Scientist: How does a nanobody grip a surface where leucines and prolines, which offer mostly greasy contact, lie among polar side chains and exposed backbone? That is the problem posed by this YlxR domain-containing protein from the Terrabacteria group.

The target sequence is MKHVPLRMCVACRKRRPKGELLRVVLTEGGFLLDPTGKLPGRGAYVCPDNPDCWTEKKLRRFAGGRAKALSEALMAHLGGKDGQNTHLPAG

The starting nanobody, numbered sequentially rather than by an antibody scheme, is EVQLVESGGGLVQPGGSLRLSCTASGMISSSDLMGWYRQAPGNQRELAATIMGNGNTLYADSVKGRFTISRDKNTVYLQMNSLKPEDTAVYYCHLGLYKIKSPSPEYWGQGTQVTVSS

Predicted complex (target, then binder):
């Protein structure tokens, strides 16, 4: 039987297969979205398919003062987009 | 389908500089990662530097202060200053794409040799 590594989403706290989650790496002044999981450093995982997991409130425990910026990035890049599409307009 | 076209490698003396570039053909978003990994003979491939479209960067400790990554849409540049023999490696352009509800694909360039030697 295959063993699939599980990780917990920091927002909703559900455990899911690692490959179903988006890894986020906090840096000194920001964050990186890490879709491949290869970046070094301390990372956390977020559901990429549940908008309820991208709210500032749910991200605050993990991201602290960066929660608002992270929420905005997740909503902009995951909300309604599929794949390599051009990012959508602020205008 | 994304393809990566790399350039800029070569042979330099210690203390020299090189500038790598890599252009992705196809559609990428500002949230995707573009960057450079490097592999010396006998070693595993390791991150050198990466940048997200919003300008956020991450550098390996071994290159901080000497390498600068920058990005203009589909093109990423790595300015390598104060090069050392230990920087000798094949440098691979890397693109990590963002996909909902499918495995997030990644793409690699063919690699460009950087050799730092007297």
């Amino acid at each position: 039987m295959k063993h699939v590594p599980l990780r917990m989403c920091v927002a909703c706290r559900k455990r899911r297969p690692k490959g179903e989650l988006l890894r986020v790496v906090l840096t000194e002044g920001g964050f990186l979205l890490d879709p491949t999981g290869k970046l070094p450093g301390r990372g956390a995982y977020v559901c990429p398919d549940n908008p309820d997991c991208w709210t500032e409130k749910k991200l605050r425990r993990f991201a602290g003062g960066r929660a608002k910026a992270l929420s905005e990035a997740l909503m902009a890049h995951l909300g309604g987009k599929d794949g390599q599409n051009t990012h959508l307009p602020a205008g | 389908e994304v393809q990566l076209v790399e350039s800029g490698g070569g042979l330099v003396q210690p203390g020299g500089s090189l500038r790598l570039s890599c252009t992705a053909s196809g559609m990428i978003s500002s949230s995707d990662l573009m960057g450079w990994y490097r592999q010396a003979p006998g070693n595993q491939r390791e991150l050198a530097a990466t940048i997200m479209g919003n300008g956020n960067t991450l550098y390996a400790d071994s290159v901080k202060g000497r390498f600068t990554i920058s990005r203009d849409k589909n093109t990423v540049y790595l300015q390598m200053n104060s090069l050392k023999p230990e920087d000798t490696a094949v440098y691979y352009c890397h693109l990590g794409l963002y996909k909902i509800k499918s495995p997030s694909p990644e793409y690699w360039g063919q690699g460009t040799q950087v050799t730092v030697s007297s």

Colleague: All structures and binding effects here are computed, with no experimental measurement behind them. In the starting model, the binder's CDR2 lies against target L32, L33 and L39, CDR1 meets target H77, and CDR3 reaches target P35 and L78.

Scientist: What does L58N do in the binder's CDR2?

Colleague: It ranks far lower. The leucine rests against target L32, L39 and P40, whereas the asparagine mutant cannot be placed with confidence. A polar amide probably suits that nonpolar patch poorly.

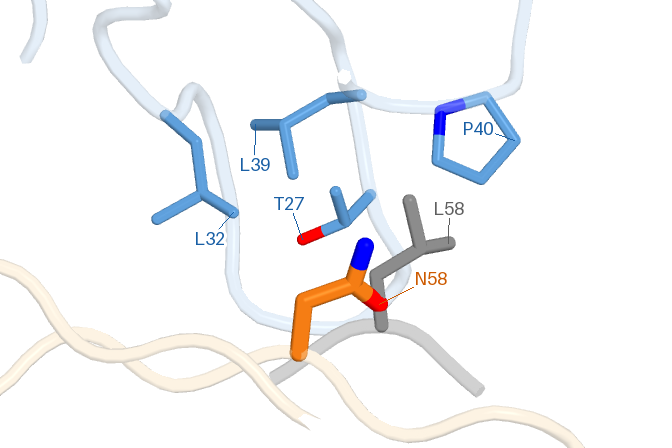
L58N near target T27, L32, L39 and P40, with the old side chain gray, the new one orange and target residues blue, as in all close-ups. Throughout, dashed lines are the polar contacts of just the one model drawn; the text counts only contacts that most of the models share.

Scientist: And S31L, in CDR1?

Colleague: Predicted affinity rises, making this the incumbent. Serine touches only target H77; leucine keeps that contact and reaches target L22 and L33, plausibly covering more greasy surface. Elsewhere, binder L33 picks up target L32, and binder L58 picks up target T27.

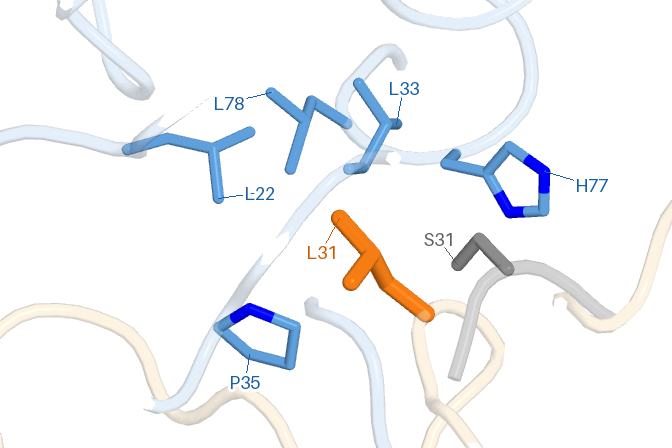
S31L with target L22, L33, P35, H77 and L78.

Scientist: What about E106D in CDR3?

Colleague: It is expected to reduce affinity. Both acids touch target T36 and form a salt bridge with target K38, so the local contacts don't explain it. Binder L33 does lose target P35, perhaps an indirect cost of the shorter side chain.

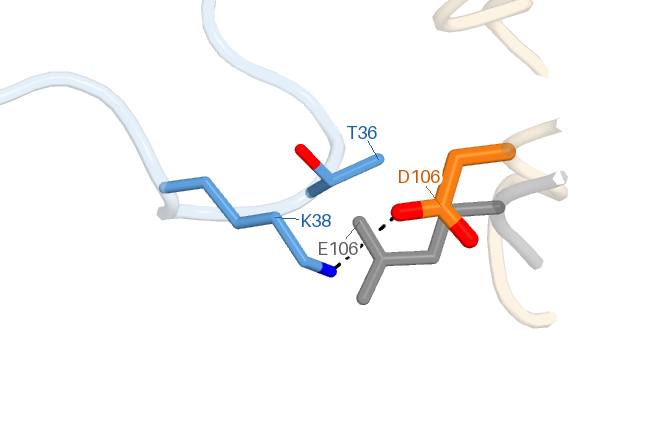
E106D beside target T36 and K38.

Scientist: Suppose G26E, L58T, L97F and S104D come together?

Colleague: Predicted affinity falls sharply, and no reliable pose emerges. In the incumbent, L58 covers its nonpolar patch and S104 hydrogen-bonds to the backbone of target P35, while G26 and L97 make little or no contact. Losing L58 is a plausible cause, given L58N, but the edits cannot be separated.

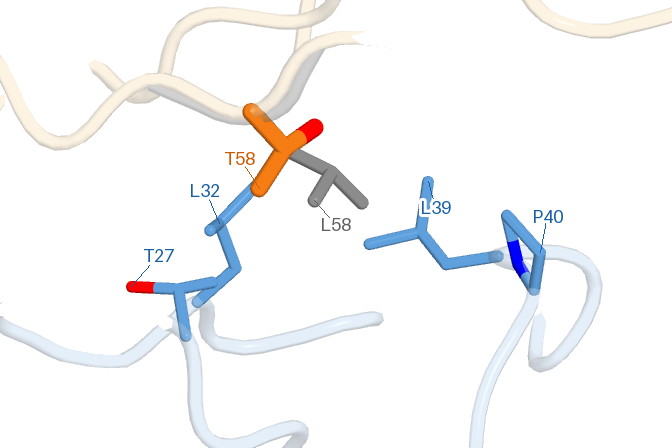
L58T laid onto the earlier design's pose, with target T27, L32, L39 and P40.

Scientist: How about S30G, L58Y, Y98L and K99I?

Colleague: That mutant ranks much lower, again without a trustworthy pose. It alters S30, which hydrogen-bonds with target H77, and Y98, which lies against target L22, P35, P48 and L78; K99 has no lasting contact. L58 is replaced here too, though no single edit can be blamed.

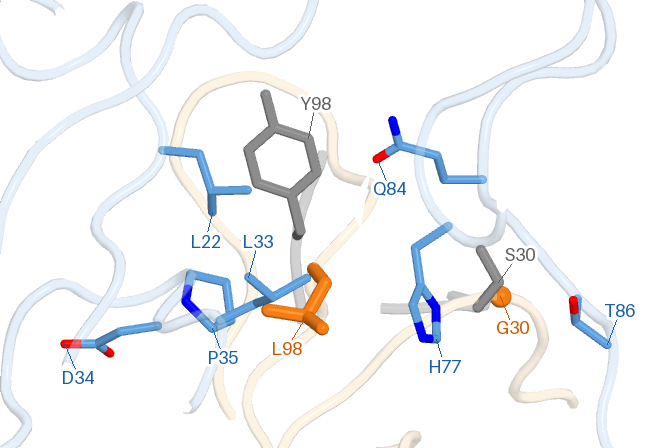
Y98L and S30G laid onto the earlier design's pose, near target L22, P35 and H77.

Scientist: What happens with S104A in CDR3?

Colleague: The ranking is essentially unchanged, and the incumbent stays. Alanine gives up the hydrogen bond to target P35 but nestles against target P35 and T36. The hydroxyl appears dispensable.

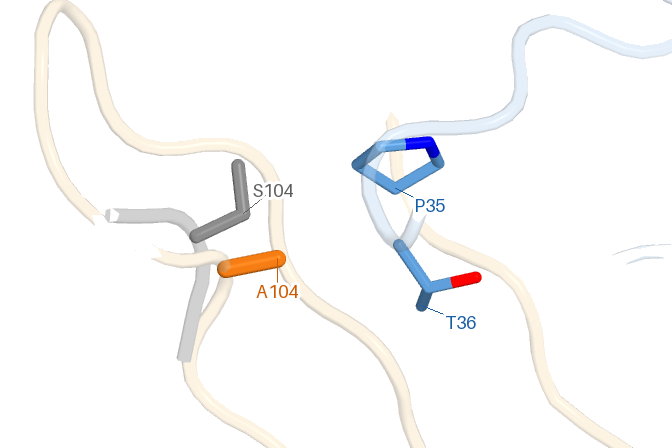
S104A next to target P35 and T36.

Scientist: And I100K, in the same loop?

Colleague: Predicted affinity holds about level, so the edit is not kept. Isoleucine has no persistent contact in the incumbent. Lysine hydrogen-bonds to the backbone of target L78, and binder W108 meets target K38, without a net benefit.

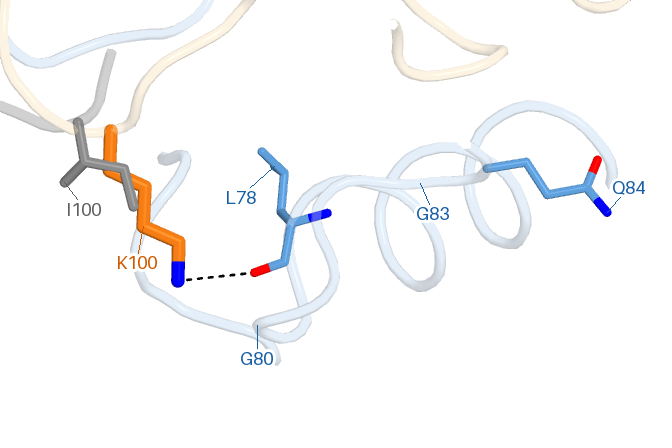
I100K near target L78, G80, G83 and Q84.

Scientist: What if I100K comes with I28V, S29N and L31Y?

Colleague: This mutant ranks higher and becomes the incumbent. The pose shifts, and Y31 lies against target L33, A73 and H77, trading target L22 for more of the helix. Positions 28 and 29, previously uninvolved, now graze target P89 and contact target H87, respectively, while K100 has no stable partner. Binder L47 also gains target L39, and binder W108 gains target K38. The credit belongs to the set.

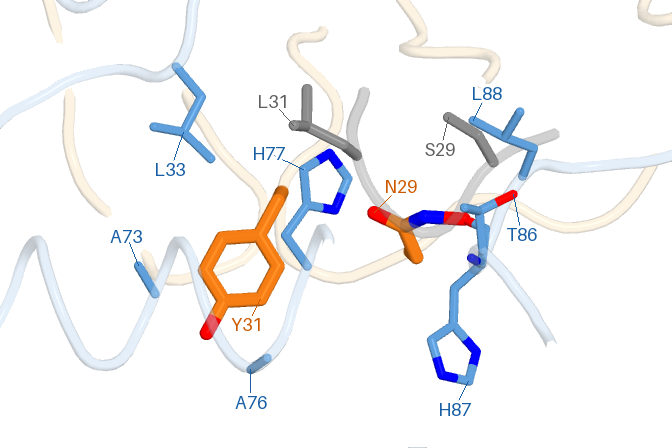
L31Y and S29N with target L33, A73, H77 and H87.

Scientist: What does the binder's L33I do in CDR1?

Colleague: Predicted affinity falls. Leucine touches target L32, P35 and L39, and isoleucine loses target L32. The two are similarly greasy, so branching nearer the backbone probably fits less well.

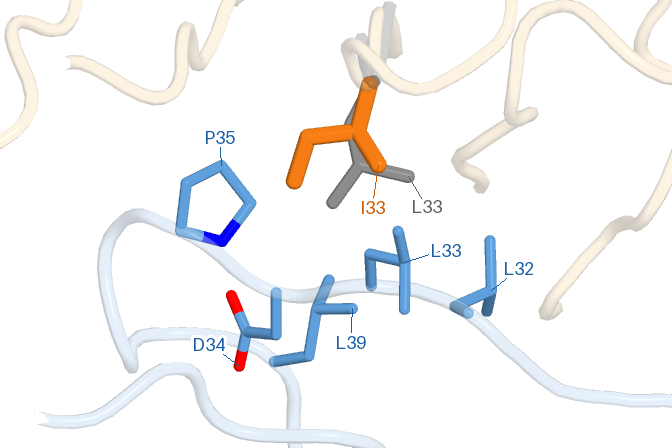
Binder L33I among target L32, P35 and L39.

Scientist: And Y31Q?

Colleague: It ranks lower. Glutamine retains target L33 and H77 but loses target A73. The broad aromatic ring seems to cover the helix better than a flexible amide.

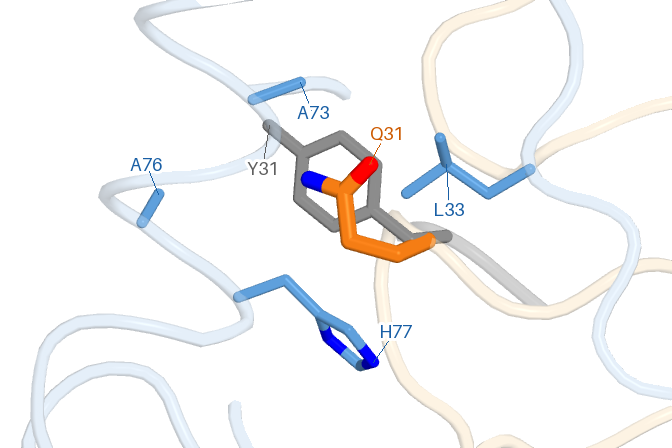
Y31Q with target L33, A73, A76 and H77.

Scientist: What about Y98W in CDR3?

Colleague: That edit is expected to reduce affinity. Tryptophan keeps target P35, P48 and L78 but swaps target H77 for L22, and binder L47 loses target L39. The larger ring may disturb how the binder sits.

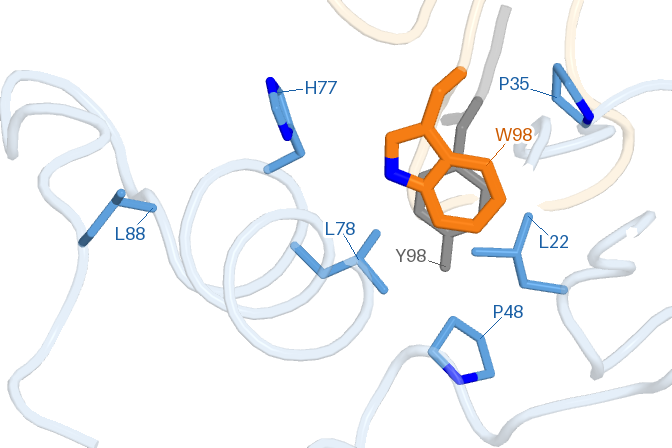
Y98W amid target L22, P35, P48, H77 and L78.

Scientist: How does G96A fare, at the base of CDR3?

Colleague: It is expected to enhance affinity, and becomes the incumbent. The contacts don't show why: both residues merely brush target P35 and T36. The pose shifts, with binder L47 losing target L39, and binder E106 and W108 losing their packing against target K38. Alanine might restrict the loop's flexibility, but that is conjecture.

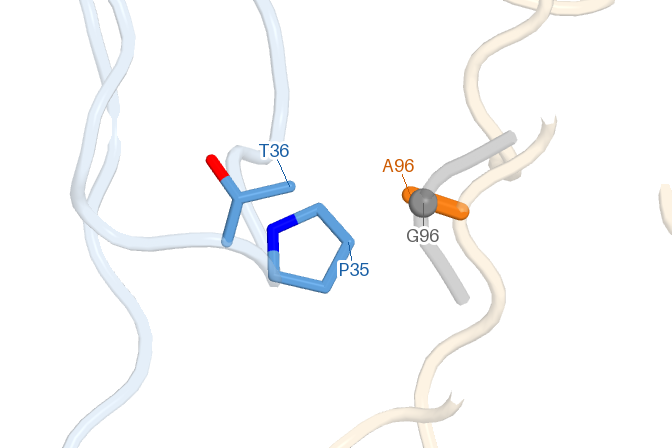
G96A beside target P35 and T36.

Scientist: Now take V28I, Y31S, T57A and K100I together.

Colleague: Predicted affinity drops steeply. In a shifted pose, S31 hydrogen-bonds to target H77 but gives up tyrosine's contacts with target L33, A73 and A76. Position 100 moves from target L78 to G83, while positions 28 and 57 stay marginal. Binder M52 loses target F31, although binder S104 regains its backbone hydrogen bond. Lost packing probably matters, but each edit's share is unknown.

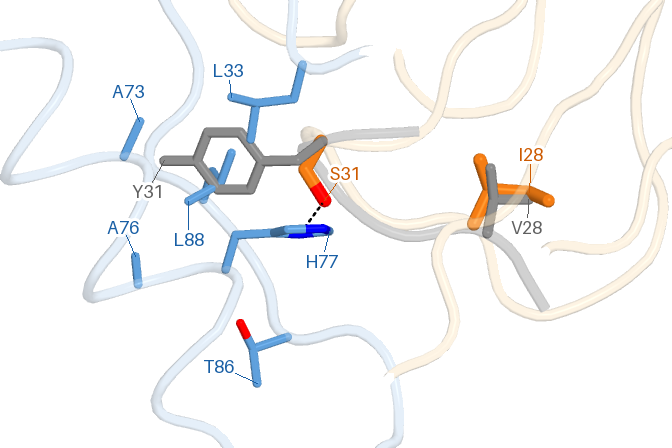
Y31S and V28I near target L33, A73, A76, H77 and T86.

Scientist: And K100I alone?

Colleague: It ranks lower. In this incumbent, lysine lies against target L78 and hydrogen-bonds to its backbone, whereas isoleucine only skims target L78 and Q84. Since I100K was neutral earlier despite that bond, lysine's value seems to depend on the surrounding design.

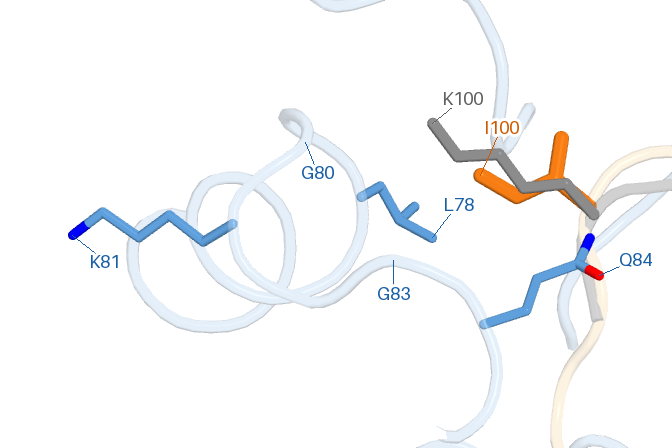
K100I with target L78, G80, K81, G83 and Q84.

Scientist: What about V28I, S30W, Y31W and S104T?

Colleague: Together they are expected to reduce affinity. W30 finds target P89 and T104 hydrogen-bonds to the backbone of target P35. However, W31 keeps only target H77, position 28 loses its faint contact, and binder M52 loses target F31. Poorer coverage of the helix may contribute, though it isn't isolated.

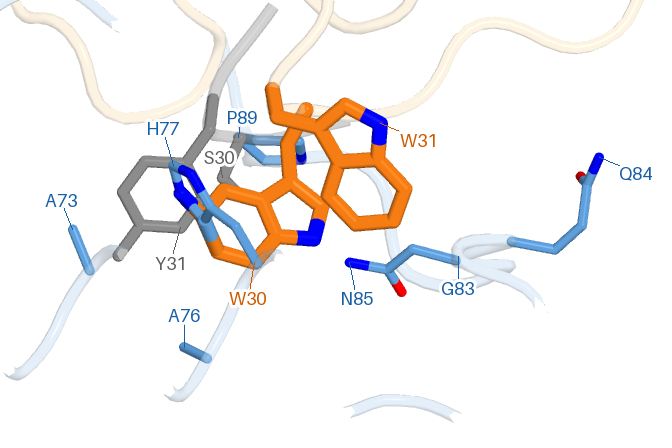
Y31W and S30W near target A73, A76, H77 and P89.

Scientist: And K101R in CDR3?

Colleague: The ranking hardly moves, so the incumbent stands. Neither side chain holds a target contact, and the positive charge is preserved.

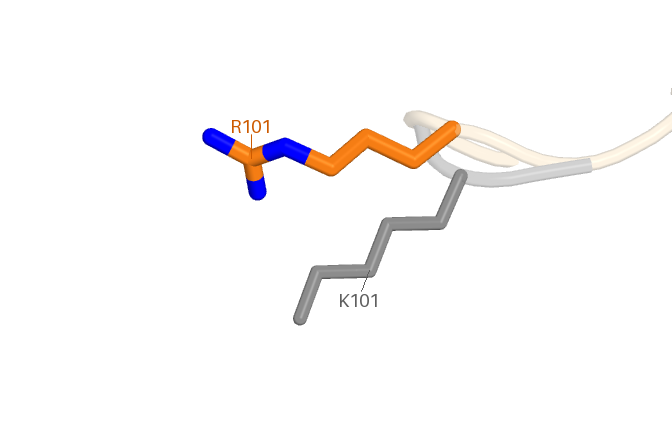
K101R, with no target residue close enough to be drawn.

Scientist: Which design is best overall?

Colleague: The G96A incumbent, which also carries I28V, S29N, S31Y and I100K relative to the start. It ranks far higher than the starting nanobody, and its predicted interface is moderately confident.

Its sequence is EVQLVESGGGLVQPGGSLRLSCTASGMVNSYDLMGWYRQAPGNQRELAATIMGNGNTLYADSVKGRFTISRDKNTVYLQMNSLKPEDTAVYYCHLALYKKKSPSPEYWGQGTQVTVSS

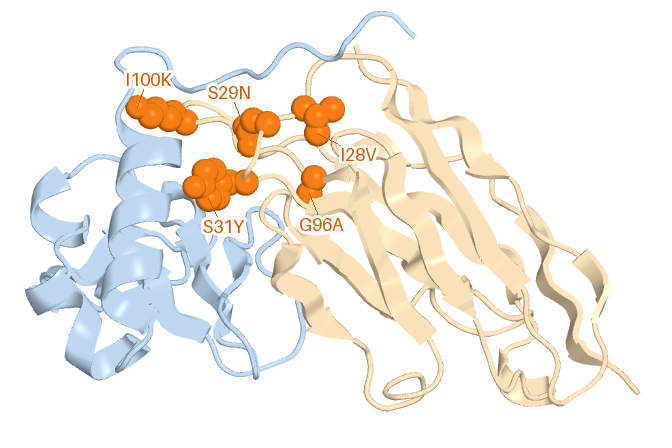
The final complex, with the target pale blue, the binder pale orange and side chains that differ from the start as orange spheres.

Scientist: So what does this target want from a binder?

Colleague: The predictions favor well-fitted nonpolar packing. That means leucines at binder positions 33 and 58 over the patch around target L32 and L39, supported by binder M52. It also means tyrosine at 31 against the helix bearing target A73 and H77, and tyrosine at 98 between target P35 and L78. In the final setting they prefer alanine at 96 and lysine at 100, reaching the backbone of target L78, while 101 and 104 tolerate the conservative swaps tried alone. They disfavor asparagine at 58, isoleucine at 33, glutamine at 31, tryptophan at 98 and aspartate at 106. Extra bulk or an added hydrogen bond alone does not ensure higher predicted affinity.